Q: The target is a 25S rRNA (uridine-N(3))-methyltransferase BMT5-like domain-containing protein from Mesangiospermae, possibly just one domain of it: MGEIFKLDNELGESEKWIQHYSSHHKILLVGEGDFSFAACSAKSFGSADNKVATSLDSKELLMAKYSRAASNLKELEESGCTILHEVDAHTMSQHPMLYSKSFDRIVFNFPHAGFHFNYREHDLFLIQRHQELVRGFLKSAMNMLKENGEIHVTHKTAYPFNRWEIEMLGVGFGLRLVEKVPFYLWHYPGYQNKRGDGSRCDESFPVGVCSSFKFAKK

The starting binder is a nanobody, numbered sequentially along its chain: QVQLVETGGGLVQAGGSLRLSCAASGSILFINEMGWFRQAPGKEREFVATITQRGYRTYYADSVKGRFTISRDNGKNMVYLQMHSLKPEDTAIYYCAANDSDYGDSGDYKVYWGQGTQVTVSS

In silico complex, binder last:
Amino acid sequence: MGEIFKLDNELGESEKWIQHYSSHHKILLVGEGDFSFAACSAKSFGSADNKVATSLDSKELLMAKYSRAASNLKELEESGCTILHEVDAHTMSQHPMLYSKSFDRIVFNFPHAGFHFNYREHDLFLIQRHQELVRGFLKSAMNMLKENGEIHVTHKTAYPFNRWEIEMLGVGFGLRLVEKVPFYLWHYPGYQNKRGDGSRCDESFPVGVCSSFKFAKK
Amino acid sequence: QVQLVETGGGLVQAGGSLRLSCAASGSILFINEMGWFRQAPGKEREFVATITQRGYRTYYADSVKGRFTISRDNGKNMVYLQMHSLKPEDTAIYYCAANDSDYGDSGDYKVYWGQGTQVTVSS
Repeated sequence: MGEIFKLDNELGESEKWIQHYSSHHKILLVGEGDFSFAACSAKSFGSADNKVATSLDSKELLMAKYSRAASNLKELEESGCTILHEVDAHTMSQHPMLYSKSFDRIVFNFPHAGFHFNYREHDLFLIQRHQELVRGFLKSAMNMLKENGEIHVTHKTAYPFNRWEIEMLGVGFGLRLVEKVPFYLWHYPGYQNKRGDGSRCDESFPVGVCSSFKFAKK
Repeated sequence: QVQLVETGGGLVQAGGSLRLSCAASGSILFINEMGWFRQAPGKEREFVATITQRGYRTYYADSVKGRFTISRDNGKNMVYLQMHSLKPEDTAIYYCAANDSDYGDSGDYKVYWGQGTQVTVSS
């Protein structure tokens, strides 16, 4: 089924796909860890001139946290990707490099507001903090989305993560859920889902059962 | 490997103000959140206010919203709690805390605590 999308003669170059993402899409990647998802995408497309990859970390902190960050950033730069550091999902639509741009795809993989000391993932207080992050992301992303674009949130769907109610958060902003599809880490060669916080920040976490929630404007 | 030292506690009359400071030292690069907890005699330690390492997002207990303000310096090794409109029920030992917990699956929580500083609010 996916092979039928390999060619697009309208643009004079072969269109390339990795799952839901086309080499021809203008893509904003939000909340990157070690930038391995962006790097995986750039390798699949062969170039990344129309891709913007962002994370909340400063470049200095990123380099201290992740062993592969330097090589991933170098690869992205060589592919023509715009890399932005210290970009907060809550305010990204006001960022000097982003405020005038719109995107075909805006992607946030595994948003997580971090742990609040000894609270656990099932505690309502912590779930509410995660929901506030997702709300802030959706609000900003709506202001940056092309009319026929999509916002993608990839999220674990087993308990207690199902209690984040991702679909309801999107509907609450007047978005519609276009599709909810299973997410498989092996579909993205080289992507490593990093813990991202604390002294084990460079270790992967198990994704378990998870889905990509695809939202569009009405 | 993280050490926290609180200062600024003391005795103050109801309606008064105090500013607490916390100096962090050691392996602080990976601390993701810092803040203040308090413990009154005979009660459990309770959350007061926290501030994140990145984005400077703040969180407050309902009992202190609008009266207390948490902040940190750009070097990220000092955290402050500005307290206004103090009430006798704010009387407690105030502890600085630093969170090195990760997005983990097995409870690898590492929270560093200061020694505490006494705040006493007279009626």

A: All structures and binding effects here are computed predictions, not experimental measurements.

Q: The first design combines p.Asp102Ser and p.Tyr103Lys in CDR3. Asp102 forms salt bridges with target Arg195 and Arg200, while Tyr103 lies against target His112, Arg195 and Phe205. What happens?

A: The pair is predicted to be advantageous, and this design becomes the parent sequence. Ser102 gives up the salt bridges but hydrogen-bonds to the backbone of target Asp197. Lys103 keeps the tyrosine's packing partners and adds a hydrogen bond to the backbone of target Phe110. These bonds may outweigh the lost charge pairing, though neither substitution can be credited alone.

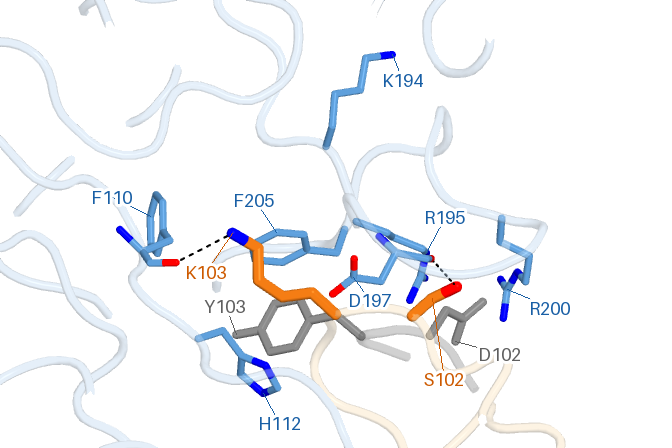
Substitutions p.Asp102Ser and p.Tyr103Lys near target Phe110, His112, Arg195, Asp197, Arg200 and Phe205, with old side chains gray, new ones orange and target residues blue. The close-ups each come from a single predicted structure, whose polar contacts are dashed; the text goes by what most predictions agree on, which may be fewer bonds.

Q: In CDR1, Leu29 rests on target Leu61 and Ala64, in a helix. What does p.Leu29Met do?

A: It is predicted to be tolerated, with no real gain, so the parent sequence stays. Methionine touches the same two residues, apparently trading one hydrophobic contact for an equivalent one.

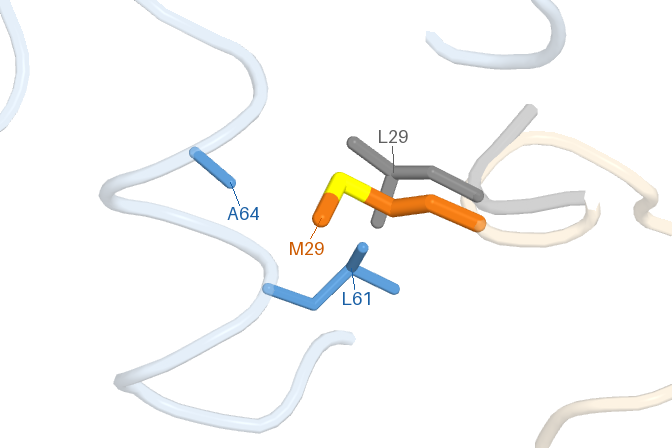
Substitution p.Leu29Met beside target Leu61 and Ala64.

Q: What about p.Phe30Leu with p.Asn99Gly? Phe30 lies against target Gly198, Ser199 and Cys201. In CDR3, Asn99 contacts target Phe117 and hydrogen-bonds to the backbone of target Phe115.

A: This design is computed to be unfavorable and is dropped. Leu30 shifts toward target Ala64 and Lys65, while Gly99 loses the hydrogen bond and only grazes Phe117. Either smaller residue could be leaving the interface underfilled.

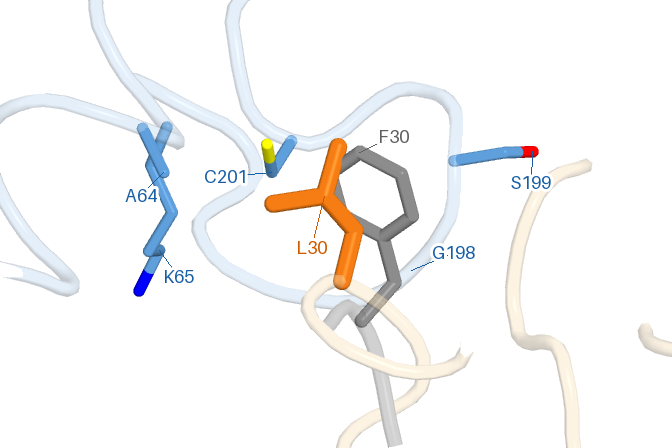
Substitution p.Phe30Leu with target Ala64, Lys65, Gly198, Ser199 and Cys201.

Q: Ser101 in CDR3 touches target Phe115 and shares a backbone hydrogen bond with target Gly198. How does p.Ser101Ala fare?

A: The substitution is computed to be favorable and joins the parent sequence. Alanine keeps the Phe115 contact, though the backbone bond goes, and binder Asp105 gains salt bridges with target Arg195 and Arg200. A methyl group may suit the neighboring aromatic ring better than a hydroxyl does.

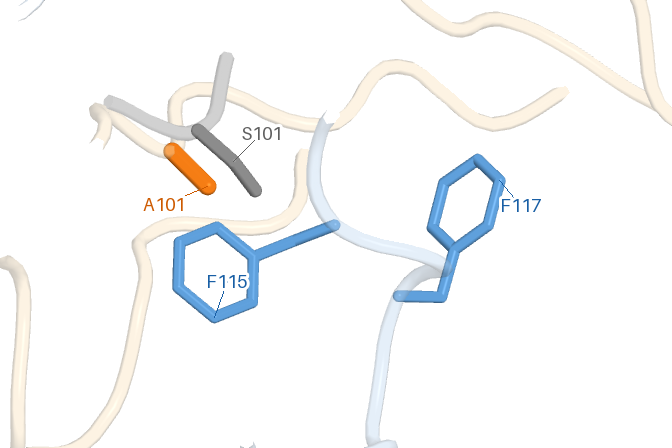
Substitution p.Ser101Ala near target Phe115 and Phe117.

Q: Binder Phe30 now spans target Leu61, Ala64, Lys65, Gly198 and Cys201. What is the effect of p.Phe30Leu alone?

A: It is predicted to be damaging, so phenylalanine stays. Leucine retains the backbone hydrogen bond to Gly198 but packs only against Lys65 and Cys201. The broad ring probably bridges the target's helix and loop in a way leucine cannot.

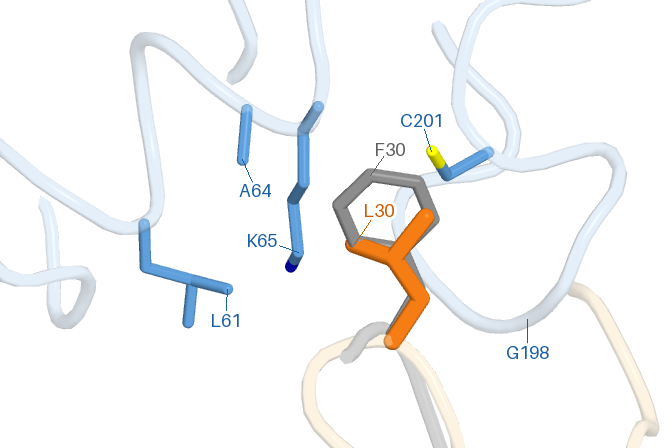
Substitution p.Phe30Leu among target Leu61, Ala64, Lys65, Gly198 and Cys201.

Q: Arg57 in CDR2 makes a salt bridge with target Asp88 and a hydrogen bond with target His90. What follows from p.Arg57Asn?

A: The change is predicted to be tolerated, leaving the parent sequence as it is. Asn57 has no lasting contact with the target, which suggests that the arginine's interactions contribute little overall.

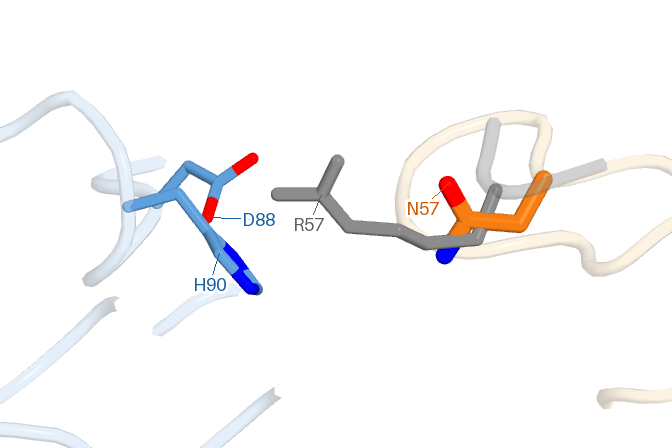
Substitution p.Arg57Asn with target Asp88 and His90.

Q: Another design pairs p.Arg57Gln, at that same position, with p.Tyr109Asn in CDR3. Tyr109 lies against target Phe115 and Phe117 and hydrogen-bonds to the backbone of target Tyr119. What is the result?

A: Together they are computed to be unfavorable, and neither is kept. Gln57 only brushes His90, and Asn109 scarcely reaches Phe115. Since losing Arg57 is tolerated in the previous design, the missing aromatic ring is the likelier cause, although that substitution is not isolated.

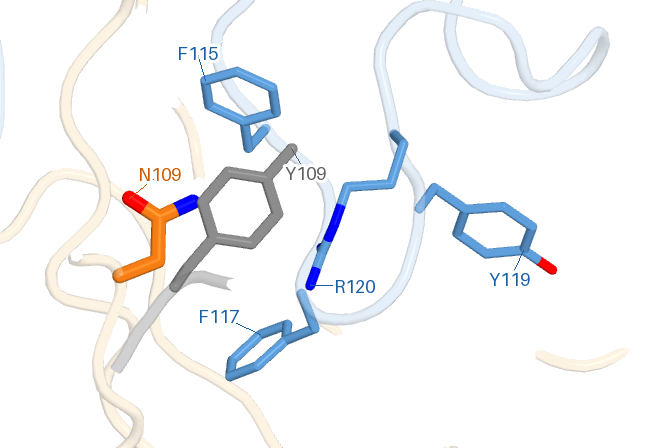
Substitution p.Tyr109Asn near target Phe115, Phe117, Tyr119 and Arg120.

Q: Binder Asp100 hydrogen-bonds to both the side chain and backbone of target Ser199. Binder Ser102 touches target Arg195 and bonds to the backbone of target Asp197. How do p.Asp100Ser and p.Ser102Asn do together?

A: They are predicted to be severely damaging and are discarded. Ser100 makes only a glancing contact with target Gly198, and Asn102 rests against target Arg195 and Arg200 without the Asp197 bond. Both positions lose hydrogen bonds to one target loop, which plausibly loosens CDR3's hold.

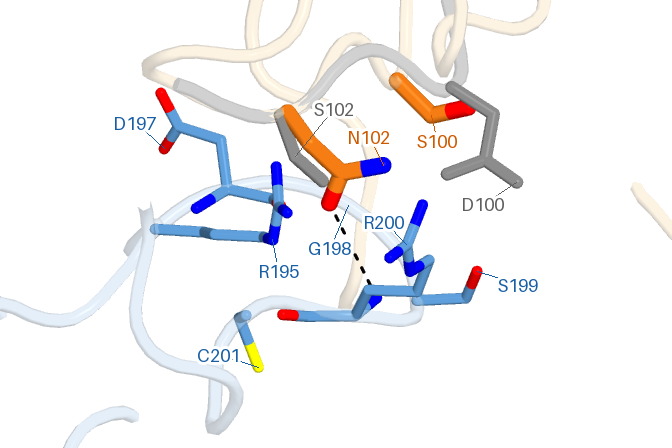
Substitutions p.Asp100Ser and p.Ser102Asn along the target loop containing Arg195, Asp197, Gly198, Ser199 and Arg200.

Q: And p.Asp100Gln alone, replacing the binder residue that bonds to target Ser199?

A: That is computed to be strongly unfavorable, so aspartate remains. Gln100 finds no stable partner, and binder Phe30 loses its backbone bond to target Gly198. With serine and glutamine both missing the Ser199 bonds, the site seems to need aspartate's short reach and charged hydrogen-bond acceptors.

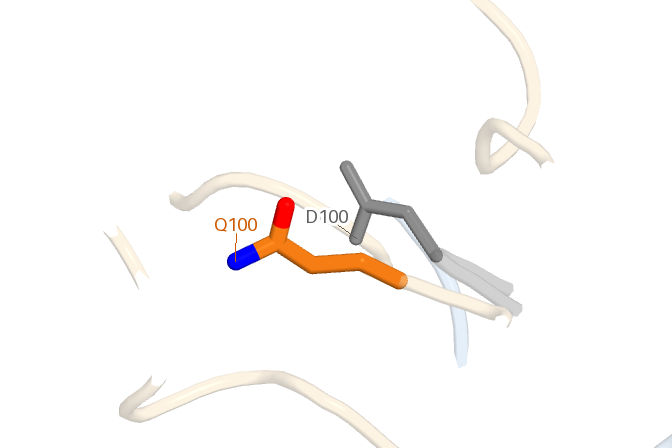
Substitution p.Asp100Gln, with the old binder laid onto the new pose and no target residue close enough to draw.

Q: Binder Leu29 currently touches just target Leu61. What does p.Leu29Val change?

A: Very little: valine is predicted to be tolerated, and the parent sequence keeps leucine. Val29 only skims target Leu61 and Ala64. Given the similar result with methionine, close packing here seems unimportant.

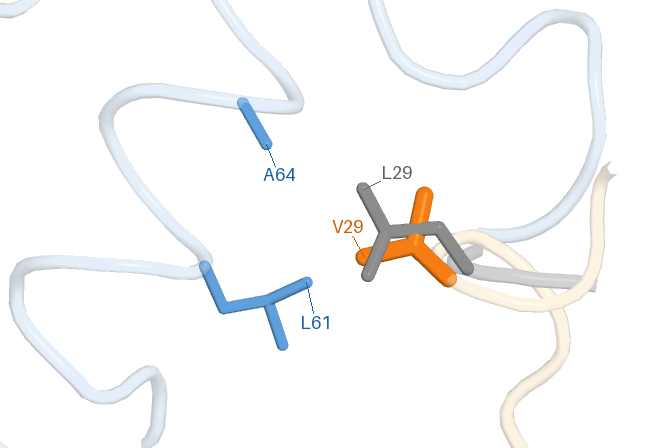
Substitution p.Leu29Val beside target Leu61 and Ala64.

Q: How about p.Tyr109Trp, where the binder's tyrosine meets target Phe115, Phe117 and the Tyr119 backbone?

A: Tryptophan is predicted to be tolerated, without an advantage, and is not adopted. It keeps both phenylalanine contacts, reaches target Arg120 and hydrogen-bonds to the Phe117 backbone instead. Set beside the asparagine design, this suggests that an aromatic ring helps but extra size adds little.

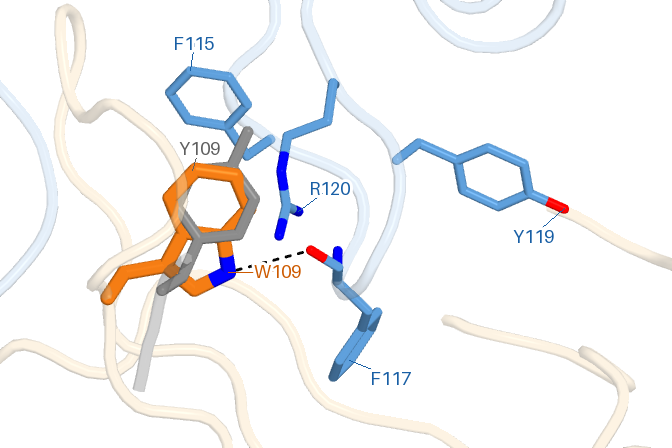
Substitution p.Tyr109Trp near target Phe115, Phe117, Tyr119 and Arg120.

Q: Arg54 in CDR2 lies against target Leu56 and Leu61 and forms salt bridges with target Asp57 and Asp197, while sitting near the like charge of target Lys65. What does p.Arg54Tyr do?

A: It is predicted to be highly damaging, and arginine is retained. Tyrosine preserves the packing and hydrogen-bonds to Asp57, but both salt bridges disappear. Pairing with the aspartates appears to matter much more than any repulsion from Lys65.

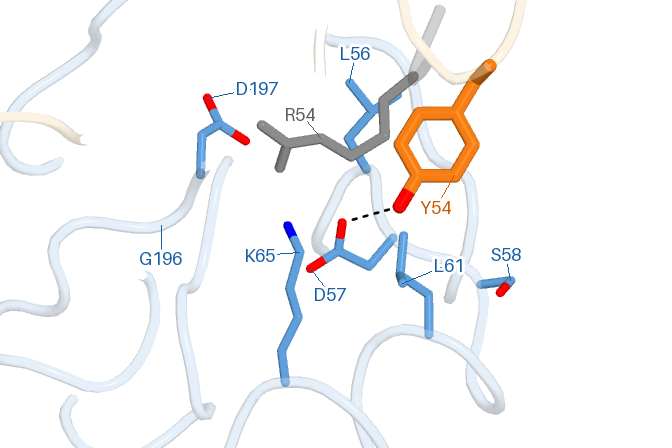
Substitution p.Arg54Tyr among target Leu56, Asp57, Leu61, Lys65 and Asp197.

Q: Binder Asn99 touches target Phe117 and hydrogen-bonds to the backbone of target Phe115. What comes of p.Asn99Leu?

A: Leucine is predicted to be advantageous and enters the parent sequence. It gives up the hydrogen bond but nestles against target Phe115, His116 and Phe117, and binder Glu33 gains a bond to the Phe117 backbone. This aromatic patch probably favors nonpolar bulk, which the earlier glycine could not supply.

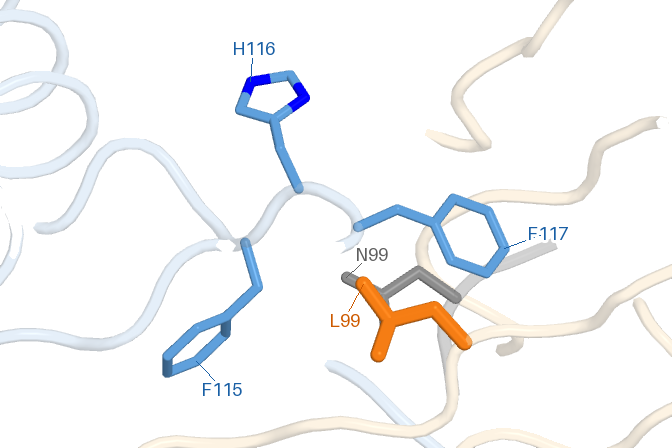
Substitution p.Asn99Leu against target Phe115, His116 and Phe117.

Q: Val111 in CDR3 also contacts target Phe117. How does p.Val111Ile fare?

A: It is computed to be unfavorable, so valine stays. Isoleucine still touches Phe117, while binder Asp105 loses its salt bridge with target Arg200. The extra carbon might nudge CDR3, but the local contacts offer no clear explanation.

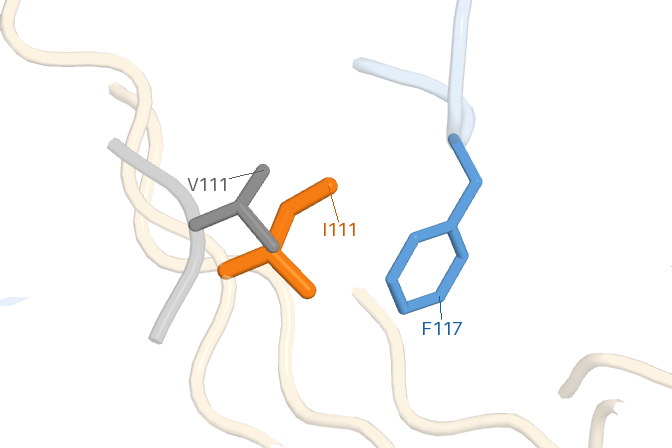
Substitution p.Val111Ile beside target Phe117.

Q: Which design is best overall?

A: The one carrying p.Asn99Leu, p.Ser101Ala, p.Asp102Ser and p.Tyr103Lys. It is computed to be far more favorable than the start, with moderate confidence in the modelled interface.

Its sequence is: QVQLVETGGGLVQAGGSLRLSCAASGSILFINEMGWFRQAPGKEREFVATITQRGYRTYYADSVKGRFTISRDNGKNMVYLQMHSLKPEDTAIYYCAALDASKGDSGDYKVYWGQGTQVTVSS

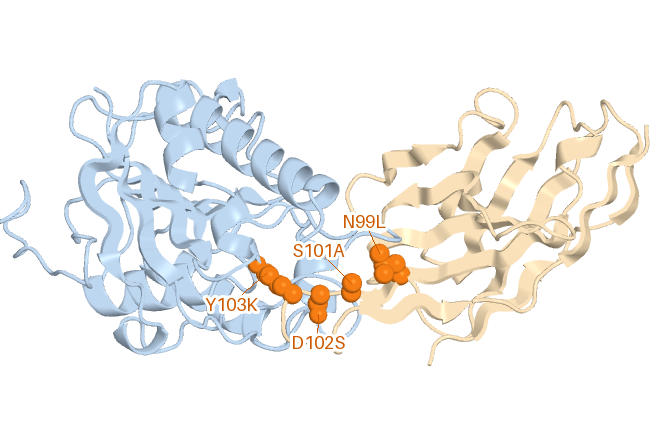
The final complex, with the target pale blue, the binder pale orange and side chains that differ from the start shown as orange spheres.

Q: What does this target want from a binder?

A: The predictions favor nonpolar side chains around target Phe115 and Phe117: binder Leu99, Ala101 and Val111, and probably an aromatic residue at 109. At the target loop from Arg195 to Cys201, they favor binder Asp100 bonding to Ser199, Arg54 pairing with Asp197, and the Phe30 ring spanning to the nearby helix. Binder Ser102 and Lys103 are supported as a pair, while positions 29 and 57 look permissive.

The predictions argue against shrinking Phe30, enlarging Val111, and especially against replacing Asp100 or removing the positive charge of Arg54.